Nanobody variants against Lactococcus excisionase

The target is excisionase from Lactococcus.

Target sequence: MDINNFPDKLFTKKQLLEKFFPAIHKSTLERYMRDINKNDDFKEIISRPTSQMTLINAKGFFLYLKYKESQLHK

Starting nanobody, numbered sequentially like the target: EVQLVESGGGLVQPGRSLTLSCAASGFTVSTHMVGWYRQAPGKQRELVAAIPTRGTFYADSVKGRFTISRDNAKNSIYLQMNSLRPEDTALYYCARIYARGGHFFAVWGQGTQVTVSS

The two are predicted to dock like this:
Amino acid sequence: MDINNFPDKLFTKKQLLEKFFPAIHKSTLERYMRDINKNDDFKEIISRPTSQMTLINAKGFFLYLKYKESQLHK
Amino acid sequence: EVQLVESGGGLVQPGRSLTLSCAASGFTVSTHMVGWYRQAPGKQRELVAAIPTRGTFYADSVKGRFTISRDNAKNSIYLQMNSLRPEDTALYYCARIYARGGHFFAVWGQGTQVTVSS
């Protein structure tokens, strides 16, 4: 799936997985989010407007996955 | 102030190659996500290629044909475009790309026109 098919919009964790990444388990997303928070290029794709609400940019998350893929293959 | 100046566009025949250049000032290309967008007439601007601080990304339509690179000593970004097709015709923008508040933003220059026609 191409980057240009993903919206530059925020989604809850559940919405993100159900709408765009149904093969990714919630626990895997949580692990990626920990890594994203440590990455200066990507950490701002996660937004926490309240302590109980976590939103993730769908286009940003797809870019992060492609970045991770490139790190595996070097 | 952040400034990006694109060059290297032109009119070329299908199957030929071009190299686009982008001179950046006001920020360091080695420590930021940078890339290339393009916009064909009547279409939305689309991401073509990007370099995060590590790795590279390409849109599916250009993968295997285009190569993005940077030269940290010259603070510059390049796009090598091989096997050009008429559908690659667009205004090409060099960009500094960043995320803030959950959204992507880009600062880009005036663009350089690439026209691919027989």
């Amino acid at each position: 799936m191409d980057i240009n098919n993903f919206p530059d919009k925020l989604f809850t964790k559940k919405q993100l997985l159900e709408k765009f990444f149904p093969a990714i388990h919630k626990s895997t997303l949580e692990r990626y989010m920990r890594d994203i928070n440590k990455n200066d290029d990507f950490k701002e794709i996660i937004s926490r407007p309240t302590s109980q609400m976590t939103l993730i940019n769908a286009k940003g998350f797809f870019l992060y996955l492609k970045y991770k893929e490139s790190q595996l293959h070097k | 102030e952040v400034q990006l100046v694109e060059s290297g566009g032109g009119l070329v025949q299908p199957g030929r190659s071009l190299t686009l250049s982008c001179a950046a000032s006001g920020f360091t290309v080695s420590t930021h996500m940078v890339g290339w967008y393009r916009q064909a007439p009547g279409k939305q601007r689309e991401l073509v290629a990007a370099i995060p601080t590590r790795g590279t990304f390409y849109a599916d339509s250009v993968k295997g044909r285009f190569t993005i690179s940077r030269d940290n000593a010259k603070n510059s970004i390049y796009l090598q475009m091989n096997s050009l097709r008429p559908e690659d015709t667009a205004l090409y923008y060099c960009a500094r790309i960043y995320a803030r508040g959950g959204h992507f933003f880009a600062v880009w220059g005036q663009g350089t026109q690439v026209t691919v026609s027989s």

All structures and outcomes here are computed predictions, not experimental measurements.

With binder alanine 99 changed to serine and histidine 103 to glycine, predicted affinity stays about the same. In CDR3, Ser99 adds hydrogen bonds to the backbone of target Asp41 and Glu44 and packs against target Ile45, which binder Phe104 releases. The removed histidine made only glancing contacts. Neither substitution is kept.

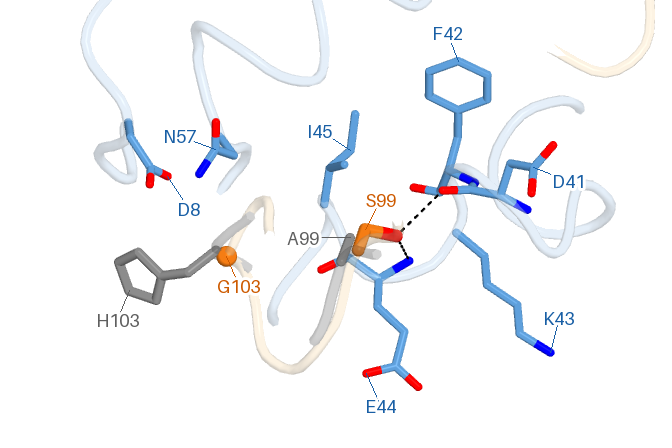
Alanine 99 to serine and histidine 103 to glycine near target Asp41 and Glu44, with old side chains gray, new ones orange and target residues blue. Each close-up shows one of several predicted models, with close polar atoms joined by dashes; some don't hold up in repeat predictions, and the text doesn't count them.

If the starting binder has arginine 54 and phenylalanine 57 both changed to aspartate, it is predicted to bind less strongly. No reliable pose emerges. In CDR2, Phe57 rested against target Ile3, Leu63 and Lys66, a partly hydrophobic surface that may not suit a carboxylate, though either substitution could be responsible.

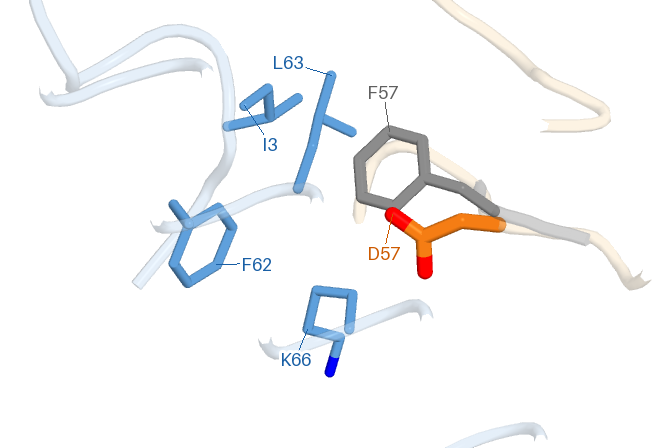
Phenylalanine 57 to aspartate, overlaid on the earlier pose, near target Ile3, Leu63 and Lys66.

For predicted binding, changing binder phenylalanines 57 and 104 to leucine is beneficial. Leu57 keeps the ring's partners. In CDR3, Leu104 retains the backbone hydrogen bond to target Asp8 and packing against Gly60 and Leu63, trading Ile45 for Lys59. Smaller hydrophobic side chains may fit more comfortably at one or both sites. This becomes the best design so far.

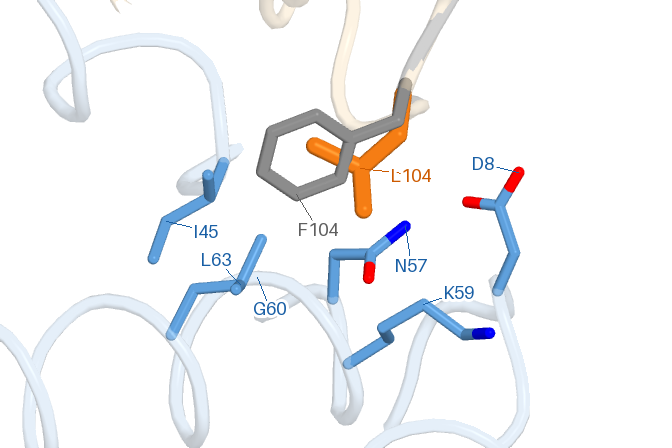
Phenylalanine 104 to leucine near target Asp8, Lys59, Gly60 and Leu63.

Engineered into that design, alanine 106 to tyrosine greatly tightens modelled binding. This CDR3 alanine had no stable contact, and tyrosine only brushes target Ile3 and Lys59. Elsewhere, binder Gln44 and Pro52 gain packing against target Asn4 and Asp41 respectively, while some framework hydrogen bonds disappear. The contacts do not readily explain so large a gain. Tyr106 is carried forward.

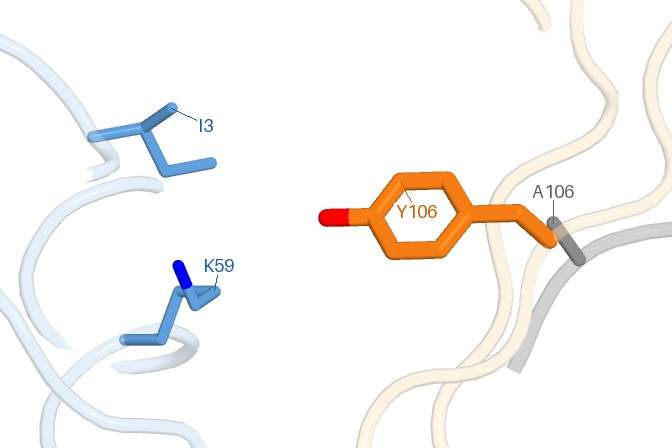
Alanine 106 to tyrosine near target Ile3 and Lys59.

The design with leucine 104 changed to threonine shows a large predicted affinity loss. Leucine lay against target Lys59, Gly60 and Leu63, whereas the variant cannot be placed reliably. A short polar side chain probably covers this patch poorly. Leucine stays.

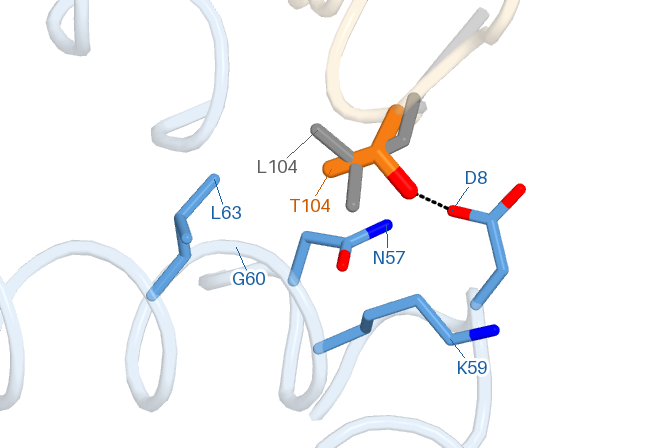
Leucine 104 to threonine near target Lys59, Gly60 and Leu63.

Histidine 32 to tyrosine with arginine 100 to tryptophan in the binder is expected to raise affinity. Before and after, position 32 in CDR1 only grazes target Asp41, as position 100 in CDR3 does target Glu44. The benefit may be indirect, since binder Leu47 gains packing against target Leu63, and binder Thr53 against target Asp41. Both substitutions join the best design so far.

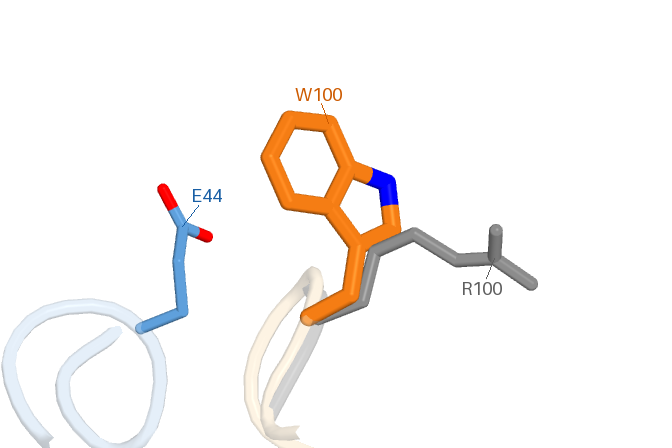
Arginine 100 to tryptophan near target Glu44.

After binder methionine 33 to lysine and glycine 101 to phenylalanine, predicted affinity falls sharply relative to that design. Met33 in CDR1 packed against target Phe42, and the Gly101 backbone in CDR3 hydrogen-bonded to target Glu44. The variant has no dependable pose, perhaps because of charge beside an aromatic ring, crowding in the loop, or both.

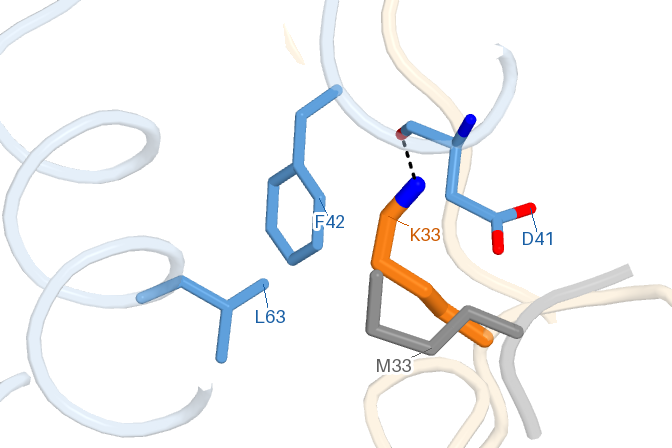
Methionine 33 to lysine near target Asp41, Phe42 and Leu63.

If the binder instead takes threonine 53 to tyrosine and glycine 101 to histidine, it is predicted to bind far less strongly. Thr53 in CDR2 hydrogen-bonded to target Asp41 through both backbone and side chain. Tyrosine bonds to that residue's backbone instead and reaches target Phe42. His101 keeps its bond to target Glu44, but framework contacts with target Ile3 and Asn4 are lost, suggesting that the added bulk unseats the binder.

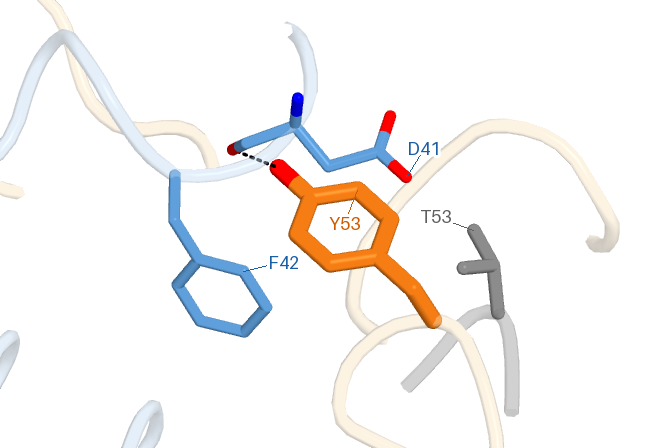
Threonine 53 to tyrosine near target Asp41 and Phe42, with the old binder overlaid on the new pose.

For modelled binding, tyrosine 58 to aspartate with histidine 103 to tyrosine makes little difference. Position 58 in CDR2 only skims target Lys66 and Ser70 either way. Binder Tyr103 gains packing against target Asp8 and Leu10, possibly offset as binder Leu47 and Pro52 lose theirs against target Leu63 and Phe42. The best design so far is unchanged.

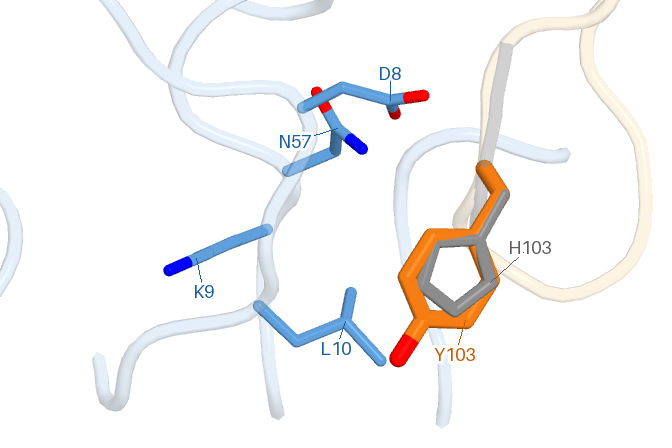
Histidine 103 to tyrosine near target Asp8 and Leu10.

Built into CDR3 of the best design so far, isoleucine 97 to tyrosine and tryptophan 100 to asparagine greatly loosen predicted binding. Tyr97 presses against target Leu63, which isoleucine scarcely reached, while position 100 remains peripheral. Binder Tyr37, Leu47 and Pro52 lose packing against target Ile3, Leu63 and Phe42 respectively, so the new ring may displace established contacts.

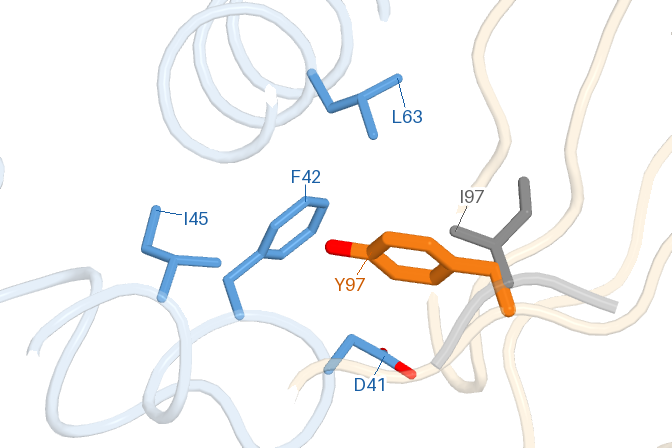
Isoleucine 97 to tyrosine near target Phe42 and Leu63.

Changing binder glycines 101 and 102 to alanine gives a large predicted affinity loss. Position 101 loses its backbone hydrogen bond to target Glu44, although Ala102 keeps its bonds to target Glu44 and Asn57 and adds packing against Leu10. Binder Tyr37, Leu47 and Pro52 again lose contacts. The loop may need a shape that glycine adopts most easily.

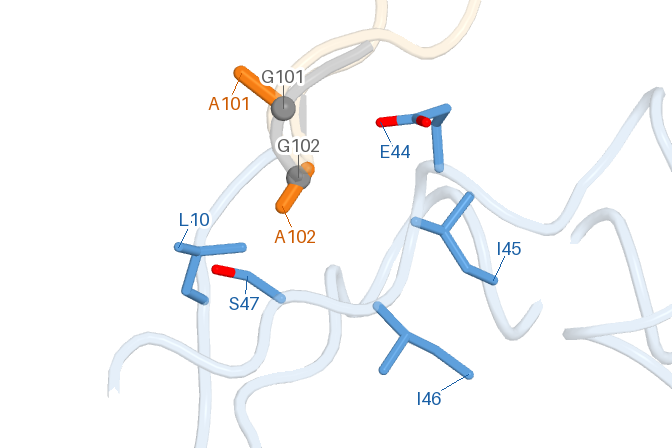
Glycines 101 and 102 to alanine near target Leu10 and Glu44.

Alanine 99 to aspartate in the binder is expected to lower affinity greatly. Alanine sat against target Glu44, and the variant finds no convincing pose. Repulsion from target Glu44 and nearby Asp41 is a likely cause, consistent with the tolerance of neutral serine.

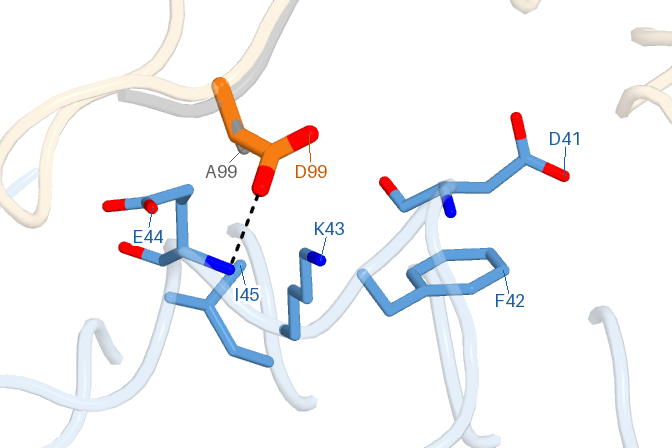
Alanine 99 to aspartate near target Asp41 and Glu44.

With binder methionine 33 changed to threonine, predicted affinity decreases against the best design so far. Packing against target Phe42 gives way to a faint contact with Asp41. Threonine appears too short to reach the ring.

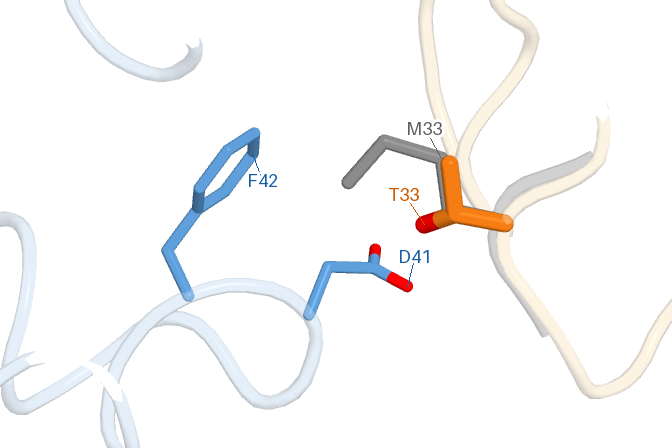
Methionine 33 to threonine near target Asp41 and Phe42.

If the binder takes leucine 57 to tyrosine and tyrosine 106 to phenylalanine, it is predicted to bind much less strongly. Tyr57 keeps target Lys66 but exchanges Tyr67 for Ser70. Phe106 loses the light contacts with target Ile3, Lys59 and Leu63. The bulk at 57, the missing hydroxyl at 106, or both could be responsible.

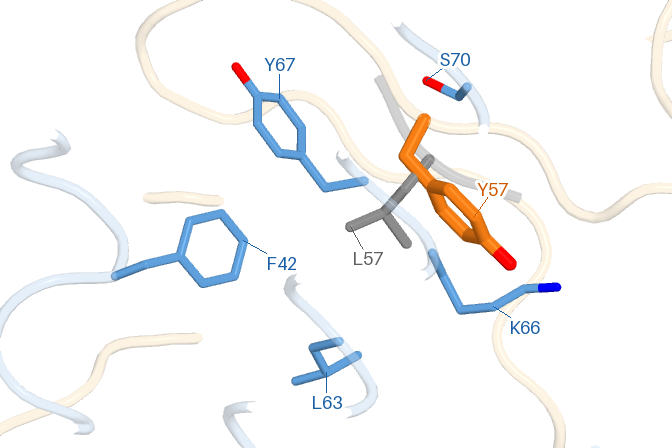
Leucine 57 to tyrosine near target Lys66, Tyr67 and Ser70.

For computed binding, arginine 54 to tryptophan with tryptophan 100 back to arginine is very harmful. Binder Arg54 hardly met the target, whereas Trp54 lies against target Phe42, Lys66 and Tyr67. Position 100 stays marginal. The pose shifts and binder Met33 leaves target Phe42 for Leu63, so the new tryptophan may compete for an occupied surface.

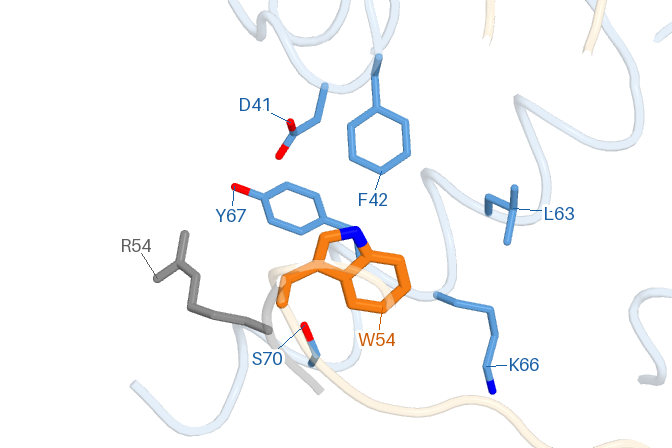
Arginine 54 to tryptophan near target Phe42, Lys66 and Tyr67, with the old binder overlaid on the new pose.

Introduced into the best design so far, threonine 53 to alanine and leucine 57 to methionine greatly weaken modelled binding. Ala53 keeps the backbone hydrogen bond to target Asp41 but loses the side-chain bond and packing. Met57 gains target Leu63 as binder Leu47 loses it. The missing hydroxyl is a plausible cause, though it is not tested alone.

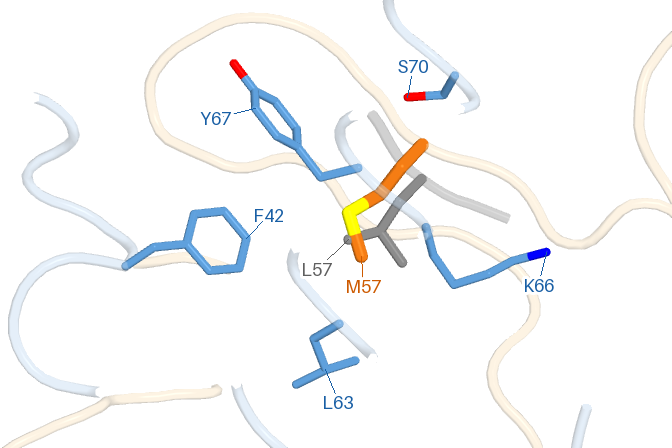
Leucine 57 to methionine near target Leu63, Lys66 and Tyr67.

The design with alanine 99 to methionine and leucine 104 to aspartate shows a large predicted affinity loss. No trustworthy pose results. Methionine may crowd the spot where alanine met target Glu44, and aspartate removes the nonpolar side chain that covered target Lys59 and Gly60.

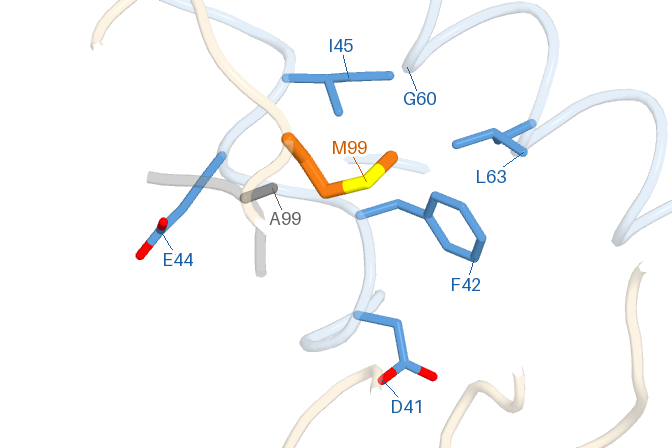
Alanine 99 to methionine near target Glu44 and Ile45.

Glycine 55 to arginine with tyrosine 58 to asparagine in the binder's CDR2 is expected to lower affinity greatly. Gly55 lightly touched target Tyr67 and Gln71, and Tyr58 grazed target Lys66 and Ser70. Neither replacement holds a contact, and binder Leu47 and Pro52 lose packing. Losing glycine may reshape the loop, since the direct contacts explain little.

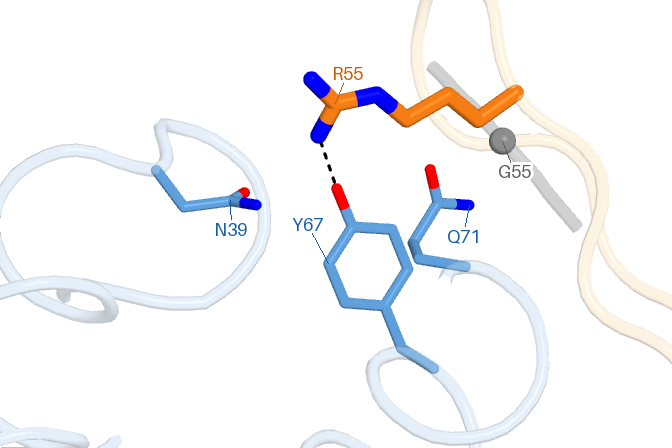
Glycine 55 to arginine near target Tyr67 and Gln71.

The best design overall carries Tyr32, Leu57, Trp100, Leu104 and Tyr106. It is predicted to bind far better than the start, with a confidently modelled interface.

Final sequence: EVQLVESGGGLVQPGRSLTLSCAASGFTVSTYMVGWYRQAPGKQRELVAAIPTRGTLYADSVKGRFTISRDNAKNSIYLQMNSLRPEDTALYYCARIYAWGGHLFYVWGQGTQVTVSS

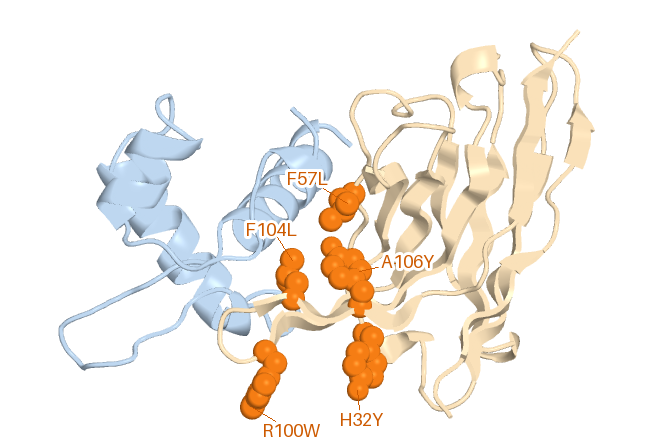
The final complex, with the target pale blue, the binder pale orange and side chains that differ from the start as orange spheres.

The predictions favor a binder that covers target Phe42 with Met33 and Pro52 and hydrogen-bonds to target Asp41 through Thr53. In CDR3, they favor a small neutral residue at 99 and glycines at 101 and 102, whose backbones engage target Glu44 and Asn57. Leucine suits binder position 104, against target Lys59 and Gly60, and position 57, against target Lys66 and Tyr67, though these two improved the design as a pair. Tyrosine at 106 gives the clearest single gain despite little direct contact, and aromatics at 32 and 100 help jointly. The framework also contributes: Tyr37 and Leu47 cover target Ile3, while binder Asp60 and Lys63 form salt bridges with target Lys66 and Glu69.

The predictions disfavor negative charge at binder position 99, short polar side chains at 33 or 104, and replacement of the CDR3 glycines. Designs with bulky aromatics at 53, 54 or 97, each tested alongside another substitution, also fare poorly, gaining local packing while losing contacts elsewhere.